User: The target is the aspartate/homoserine dehydrogenase NAD-binding domain-containing protein from bacteria.

Target sequence: MTEHNIAIVGLGRVGTVFLQRMLARREEGVNIVRVAQLSKTDGLKMAEEAGLPTGTIDDIVAEGSGVDVIFDLTGSPDVRQQLREKLAAAGNRHTVIAPESIARLMWTLMETGEDLPEVHAAGGY

Starting binder: SLAGMTRPQLMLHLVKRVIREVRARREAARAAEGEEEEYDDEEEDEEEQREVMRAVREEYRREMEAARRQ

Structure prediction before any mutation:
């Protein structure tokens, strides 16, 4: 089994940027198993256009140990707690939940350690 | 870097390992207390996040230094 399967919960502003970064590197061996977003956002459209499975957090938990990391990018303590409870109820100690701060760290470090990550929102593209 | 991993794969590997280690330590600490937690889970989550962040940065730095010195 590969150890590089992720799910993304929340495709608002942060989640969309993270998804974009992961898709830009999708040939580098990280598989996005499913994304979960309740409302239509640009990120959800991006996921659908890339052919990614979409769904709910229950759909993600149902993937079981086929998901190594769930990135919870909702900023919602309720969502984080629900994910913990659902994983525990499923007996899944394999899957970990990574918060937004970790997603931001990952994309910063994947940019080869440059001094200017995309975290500068004040018009710096 | 761990042999044969791309940078995204390495990052996911480190994130998984660190989160599992931090989770295990916090579970052991709660079990040692043996009492129900009073519910400031958000403060514990924030402290856990800071611990995970620091450890991932340290592990990533170590891996990059080891790769350079090979």
């Amino acid at each position: 089994m590969t150890e590089h399967n992720i799910a993304i919960v929340g495709l608002g502003r942060v989640g969309t940027v993270f998804l974009q970064r992961m898709l830009a590197r999708r040939e580098e061996g990280v598989n996005i198993v499913r994304v979960a977003q309740l409302s239509k956002t640009d990120g959800l459209k991006m996921a659908e256009e890339a052919g990614l499975p979409t769904g709910t957090i229950d759909d993600i938990v149902a993937e079981g140990s086929g998901v190594d990391v769930i990135f919870d990018l909702t900023g919602s303590p309720d969502v984080r707690q629900q994910l913990r409870e659902k994983l525990a109820a499923a007996g899944n100690r394999h899957t970990v939940i990574a918060p937004e701060s970790i997603a931001r760290l990952m994309w910063t470090l994947m940019e080869t350690g440059e001094d200017l990550p995309e975290v500068h929102a004040a018009g710096g593209y | 870097s761990l042999a044969g991993m791309t940078r995204p794969q390495l990052m996911l590997h480190l994130v998984k390992r660190v989160i599992r280690e931090v989770r295990a330590r916090r579970e052991a600490a709660r079990a040692a207390e043996g009492e129900e937690e009073e519910y400031d889970d958000e403060e514990e989550d924030e402290e856990e996040q800071r611990e995970v962040m620091r450890a991932v940065r340290e592990e990533y730095r170590r891996e990059m230094e080891a790769a350079r010195r090979q």

Reply: All structures and effects described here come from prediction, with no binding measured.

User: What do the binder swaps Q9A, L12I, D45M and Y60H do together?

Reply: The predicted effect is neutral, so the starting design remains the parent. Ala9 gives up the hydrogen bond from Gln9 to the target's Gly29 backbone. Ile12 stays in a largely hydrophobic target patch but no longer reaches Val69 or Phe71. Met45 lies against target Arg80 without the salt bridges aspartate made, and His60 keeps the contact with target Leu109. The contacts don't explain why these losses cost so little.

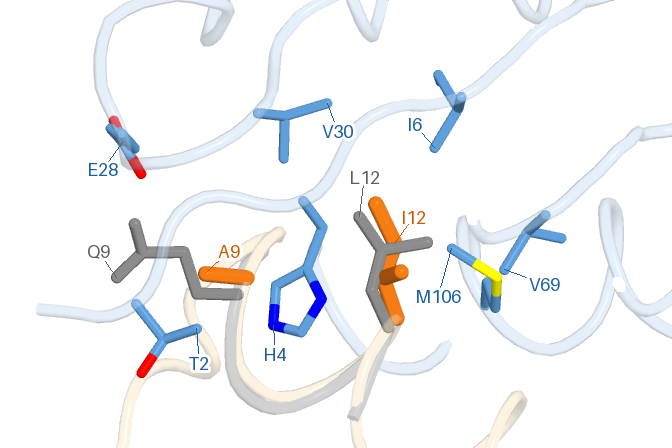
L12I and Q9A near target His4, Ile6 and Val30, with old side chains in gray, new ones in orange and target residues in blue. These views use one predicted model apiece and draw its polar contacts as dashes; a bond that most other predictions lack is treated as absent in the text.

User: What about I19T, R20L, R23E and D41Q?

Reply: This is a predicted gain, and the variant becomes the parent. Thr19 and Leu20 both rest on target Val96, though the arginines' hydrogen bonds to target His94 and Arg93 disappear. Binder Lys16 now bonds to His94 instead, and Gln41 meets target Arg84. Leucine plausibly suits the nonpolar valine, but no single swap can take the credit.

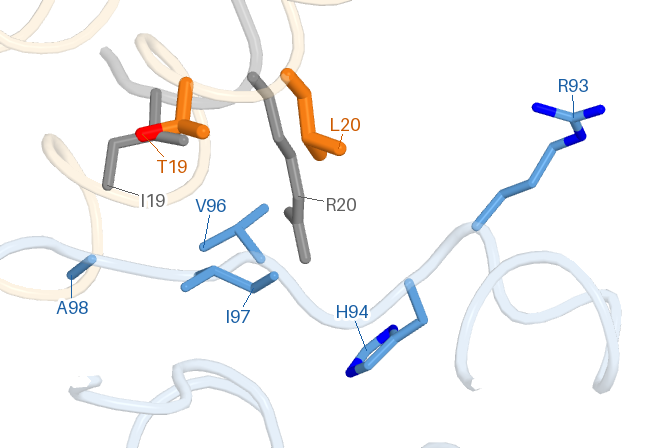
R20L and I19T beside target Arg93, His94 and Val96.

User: On that parent, how do L12F, L20M and E27Q fare?

Reply: No real change is predicted, and the parent stays. The binder repositions, with the larger Phe12 reaching target His4 and Met22 while leaving Val69. Met20 covers target Val96 as leucine did, and position 27 had little contact to lose. The patch around binder position 12 seems to have room for an aromatic ring.

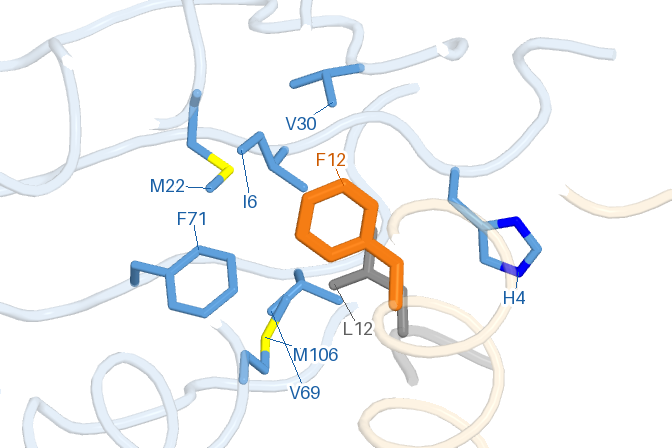
L12F among target Ile6, Met22, Val30 and Phe71.

User: And Q9D, E42K, E48A and R57M?

Reply: The predicted effect is strongly negative, so these are dropped. The binder cannot be placed reliably, leaving no new contacts to read. In the parent, Gln9 bonds to the target's Gly29 backbone, Glu42 touches target Pro77, Arg57 touches target Leu105, and Glu48 is free. Aspartate cannot donate a hydrogen bond as glutamine can and may be repelled by target Glu28, though any of the swaps could contribute.

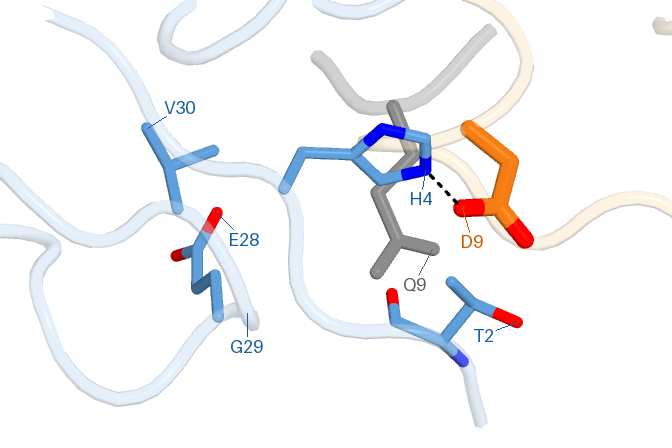
Q9D near target His4, Glu28 and Gly29.

User: What happens with P8I, L12M, D45T and Y60R?

Reply: They give a predicted loss and are not kept. The binder settles differently: Ile8 reaches more of the target, including Met22 and Val30, while Met12 leaves target Val69 and Phe71. Thr45 trades salt bridges with target Arg80 and Arg84 for a hydrogen bond to Arg80. Arg60 pairs with target Asp115 but loses tyrosine's nonpolar contact with Leu109 and Leu116. The new interactions apparently fail to make up for the old.

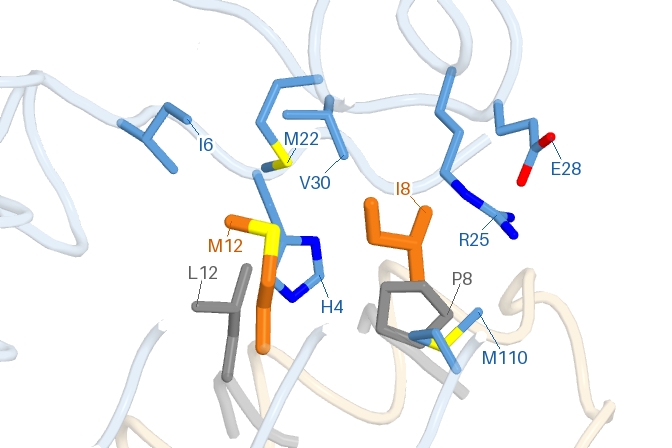
L12M and P8I near target Ile6, Met22, Val30 and Met110.

User: How about E42K, E48Q and M64K?

Reply: The prediction is essentially unchanged, so the parent stands. Lys42 lets go of target Pro77, Gln48 stays clear of the target, and Lys64 adds a hydrogen bond to the target's Gly113 backbone. These positions look peripheral, and E42K alone is unlikely to explain the earlier loss in which it took part.

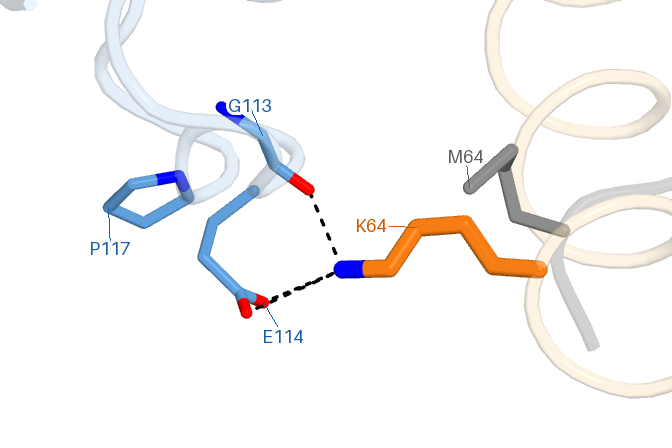
M64K beside target Gly113, Glu114 and Pro117.

User: What comes of R7A, L12A and R57H?

Reply: Neither a gain nor a loss is predicted, and the parent is retained. Ala7 loses arginine's bond to the target's Glu114 backbone. Ala12 withdraws from the hydrophobic patch and touches just target His4, while His57 lies against target Leu105 and Leu109. Binder Val15 picks up target Val69, which may compensate a little, but the contacts leave this tolerance largely unexplained.

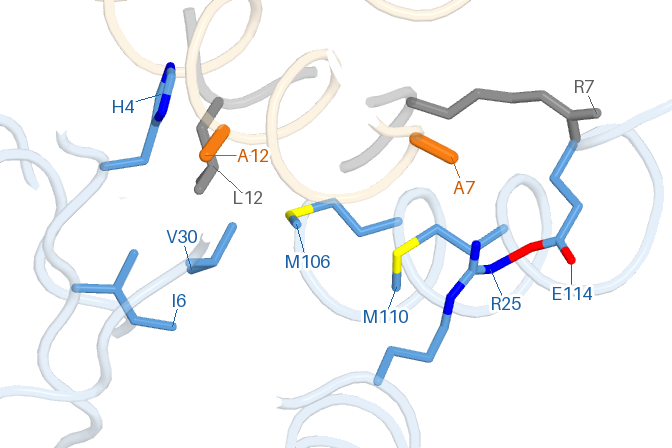
L12A and R7A with target His4, Ile6, Met110 and Glu114.

User: And if the swaps are P8A, L12Q, E42R and Y60V?

Reply: A large loss is predicted, and the variant is discarded. No dependable complex emerges. In the parent, Leu12 sits among target Ile6, Val30 and Phe71, where a polar amide would find few hydrogen-bond partners. Valine may also be too short to replace Tyr60 against target Leu109. The parent's contacts from Pro8 to target Met110 and Glu42 to target Pro77 are at stake too.

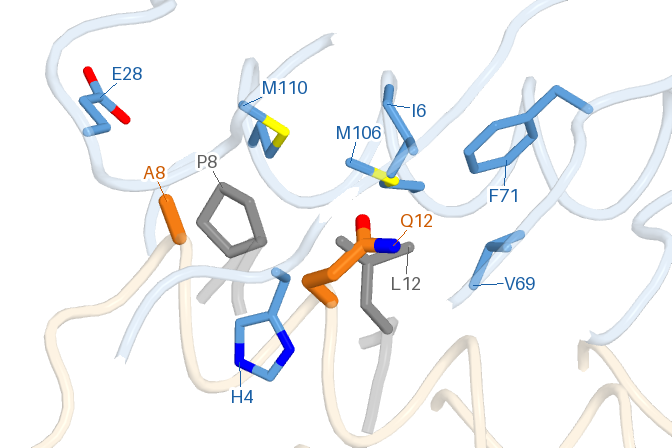
L12Q and P8A near target Ile6, Glu28, Phe71 and Met110.

User: What do E42M, Y60F and R68Y do?

Reply: Their predicted effect is neutral, leaving the parent in place. Met42 touches target Pro77 as glutamate did, and Tyr68 makes no lasting contact. Phe60 still lies on target Leu109, which suggests that the tyrosine hydroxyl is dispensable.

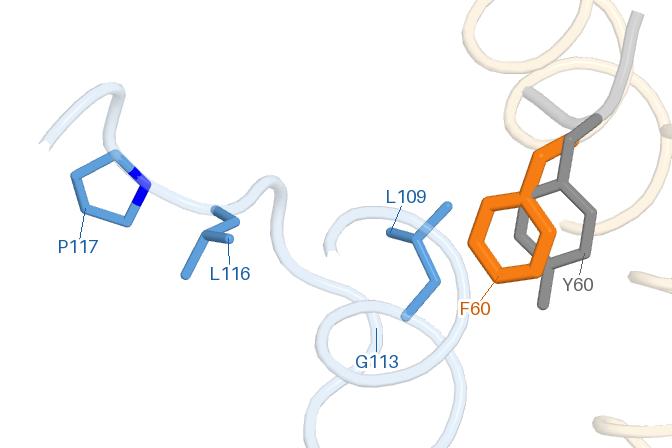
Y60F beside target Leu109, Gly113 and Leu116.

User: How do K16A, Q41I, Q49F and Y60R turn out?

Reply: The predicted effect is sharply negative, with no trustworthy placement of the binder, so none is kept. The parent's Lys16 forms a salt bridge with target Asp68 and a hydrogen bond with His94, both impossible for alanine. Gln41 and Gln49, which touch target Arg84 and Pro99, become hydrophobic near a charged surface. Y60R again removes the ring beside target Leu109. The blame cannot be divided among them.

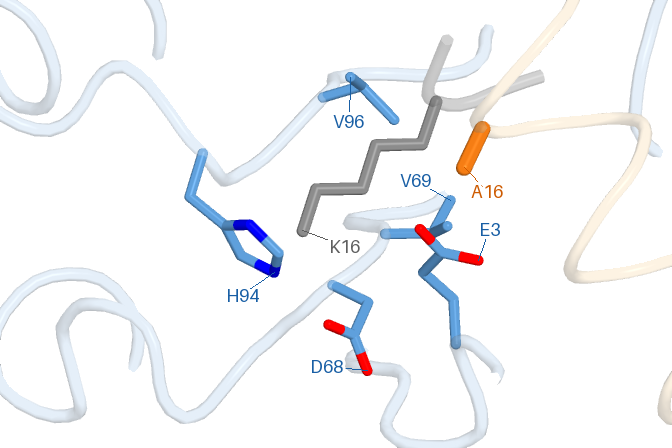
K16A near target Asp68, His94 and Val96.

User: What about P8A, R57P and Y60F?

Reply: These come out level with the parent in the prediction, and it stays. Ala8 loses target Met110 but bonds through its backbone to target Glu28. Pro57 only grazes target Leu105, and Phe60 holds on to target Leu109. Proline usually strains a helix, and the contacts don't say why it is tolerated here.

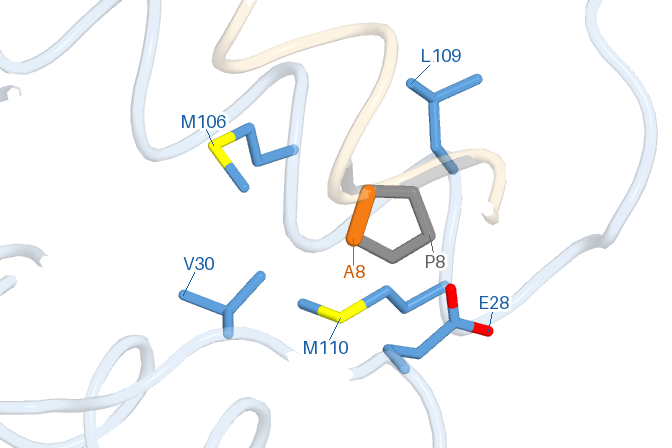
P8A near target Glu28 and Met110.

User: And L12R, Q41D and R57L?

Reply: They bring a large predicted loss and are set aside. The binder's position is too uncertain to give contacts. Arg12 would push a charge into the hydrophobic target patch that leucine occupies, a likely cause given the similar result with glutamine. The other swaps alter residues that touch target Arg84 and Leu105, so they cannot be cleared.

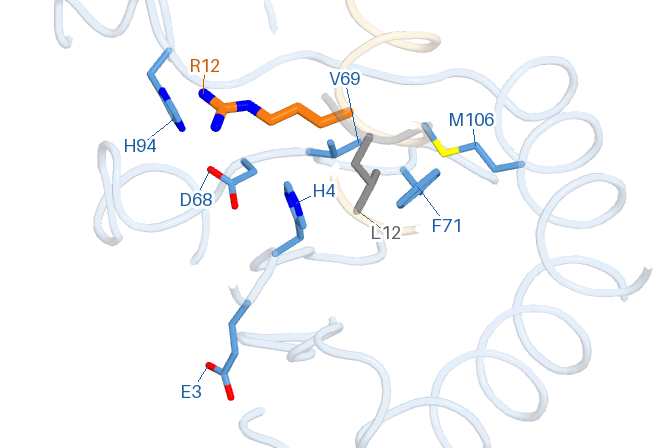
L12R near target Val69, Phe71 and Met106.

User: What is the effect of R7Y, P8Y and H13N?

Reply: It is predicted to be negative, so the parent carries on. Tyr7 touches target Leu116 in place of Leu109, Gly113 and Glu114. Tyr8 bonds to target Arg25 but leaves Glu28, and Asn13 bonds to target His4 instead of Glu3. Adjacent bulky rings may fit poorly at the start of the binder's first helix, though that is only an inference.

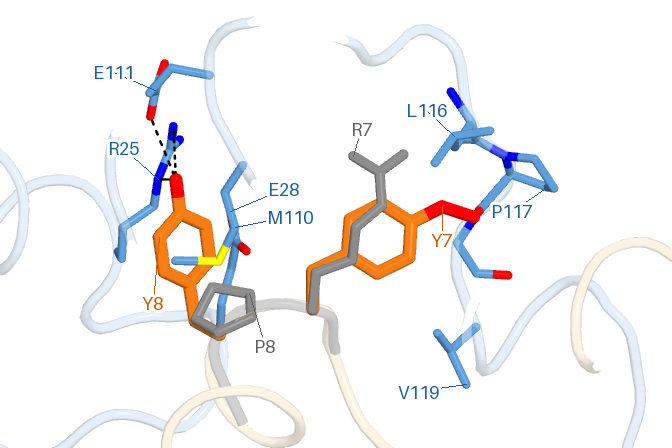
R7Y and P8Y near target Arg25, Met110 and Leu116.

User: How do M5Y, K16A and Q49D fare?

Reply: The predicted effect is positive, making this variant the parent. The binder moves, and Tyr5 rests on target Thr2, where methionine only skimmed the surface nearby. Asp49 keeps target Pro99 and adds a salt bridge to Arg80, a natural partner for an acid. Ala16 gives up lysine's links to target Asp68 and His94, so those are evidently not essential. Which swap drives the gain is unresolved.

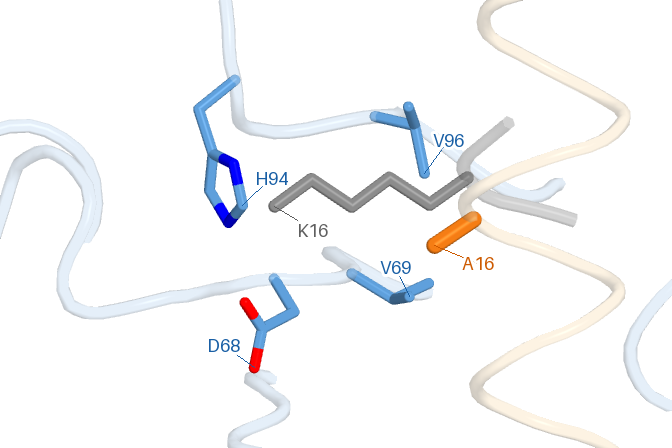
K16A beside target Asp68, Val69, His94 and Val96.

User: Starting from there, what do T6S, M11L and E46R do?

Reply: The prediction hardly moves, and the parent is unchanged. Ser6 preserves threonine's hydrogen bond to the target's Glu28 backbone. Leu11 covers target Met106, Leu109 and Met110 just as methionine did, while position 46 stays out of contact. Similar chemistry seems to do the same job at positions 6 and 11.

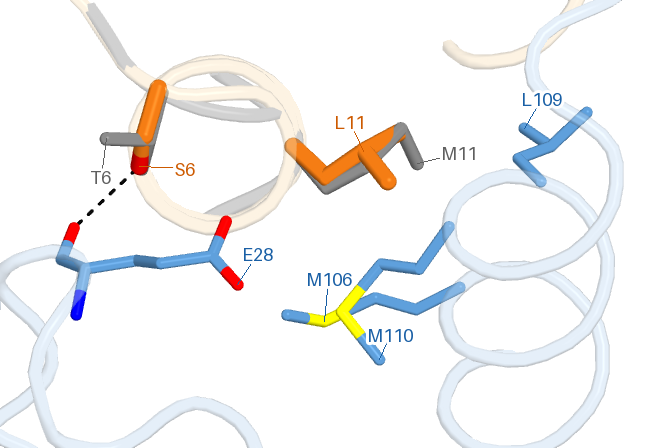
M11L and T6S with target Glu28, Met106, Leu109 and Met110.

User: And P8L, R26H and M64L?

Reply: The predicted result is a tie, so the parent stays. Leu8 keeps proline's target contacts and extends to Met22 and Val30. His26 remains away from the target, and Leu64 just brushes target Leu116. Covering more surface at position 8 brings no evident benefit in this combination.

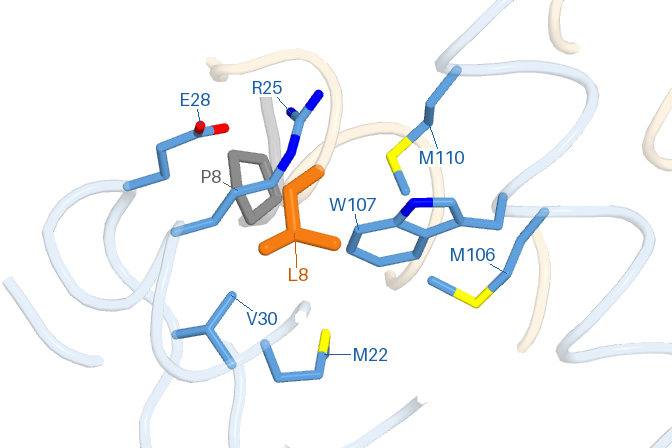
P8L among target Met22, Arg25, Val30 and Met110.

User: What happens with L12M, H13D and L20E?

Reply: A loss is predicted, and the swaps are left behind. Met12 loses target Phe71, although isoleucine and alanine did so without a penalty. Asp13 still touches target His4. Glu20 largely releases target Val96, and a charged side chain is plausibly a poorer neighbor for valine than leucine is.

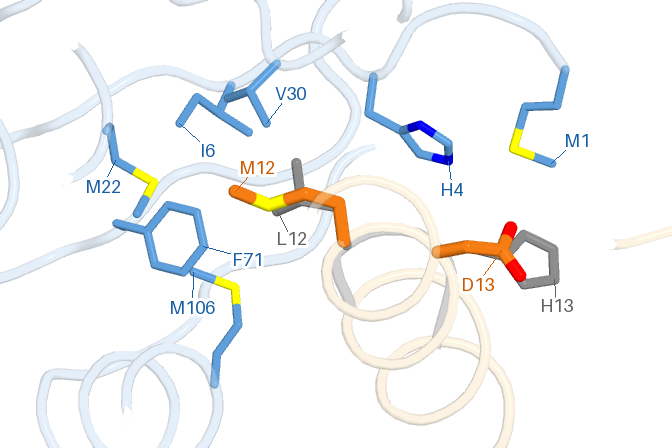
L12M and H13D near target His4, Ile6 and Phe71.

User: How about R7S, Q9S, D45E and M53S?

Reply: This is a large predicted loss, so the parent holds. Ser7 loses the bond to the target's Met110 backbone, and Ser9 keeps its bond to target Thr2 but leaves Gly29. Binder Thr6 also detaches from target Glu28. Glu45 retains a salt bridge to target Arg84 but not Arg80. Small, polar Ser53 scarcely reaches target Ile102 and Leu105, which methionine covered. Weakening both helices at once may explain the size of the drop.

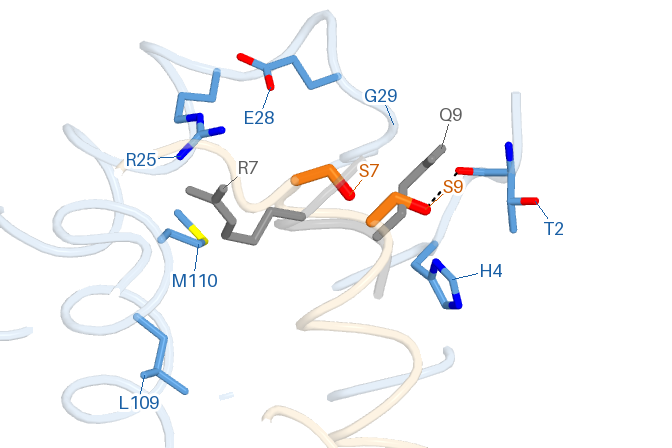
Q9S and R7S near target Thr2, Gly29 and Met110.

User: What do Q9L, D45S, M53F and R57Y do?

Reply: The predicted effect is strongly negative, and they are not carried forward. Leu9 touches target His4, Gly29 and Val30 but loses the bond to Thr2. The binder shifts: Phe53 leaves target Ser101 and Ile102 for Leu109 and Leu116, and Tyr57 moves from target Leu105 to Asp115 and Leu116. Ser45 and binder Asp49 both lose target Arg80. The second helix seems to have slipped from its charge pairing.

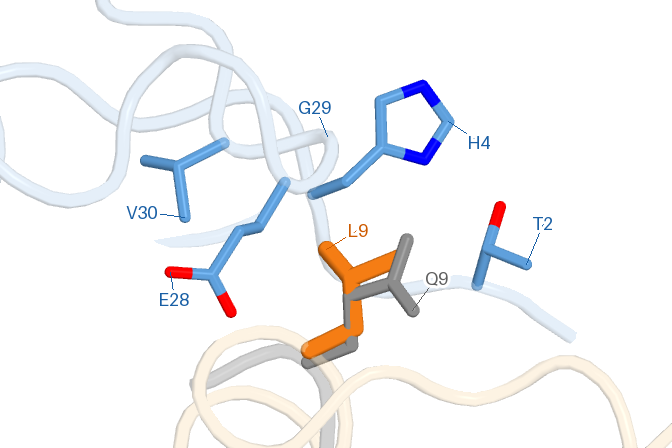
Q9L near target Thr2, His4, Gly29 and Val30.

User: Which design is best overall, and what does this target want from a binder?

Reply: The best carries I19T, R20L, R23E and D41Q, plus M5Y, K16A and Q49D. Its predicted gain over the start is large, and its modelled interface is confident.

Final binder: SLAGYTRPQLMLHLVARVTLEVEARREAARAAEGEEEEYDQEEEDEEEDREVMRAVREEYRREMEAARRQ

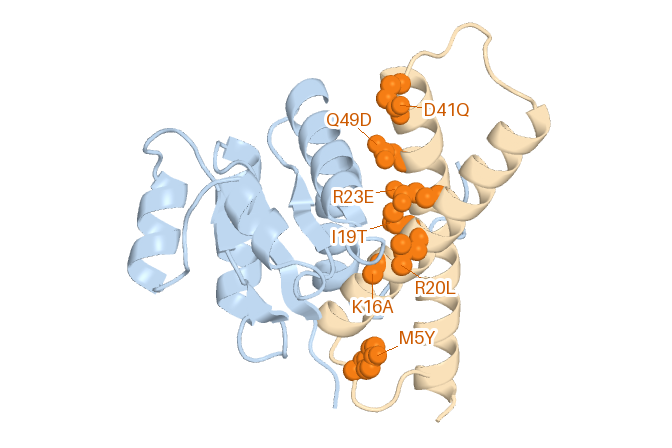
The whole final complex, with the target in pale blue, the binder in pale orange and side chains that differ from the start as orange spheres.

Since swaps always came in groups, lessons for individual positions are inferences. On the binder's first helix, the predictions favor nonpolar side chains at 11 and 12, against target Met106, Leu109 and Met110 and the patch around Ile6, Val30 and Phe71. Position 12 tolerates a range of sizes, though both methionine variants lost ground. Val15 meets target Ile102, and leucine or methionine at 20 suits target Val96. A hydroxyl at 6 and glutamine at 9 supply hydrogen bonds to the target backbone.

On the second helix, the predictions favor aspartates at 45 and 49 facing the target's Arg80 and Arg84 patch, methionine at 53 over target Ile102 and Leu105, and an aromatic ring at 60 against target Leu109.

They argue against glutamine or arginine at 12, glutamate at 20, arginine or valine at 60, and changing 9, 45 and 53 together. Extra contacts alone did not reliably bring a predicted gain.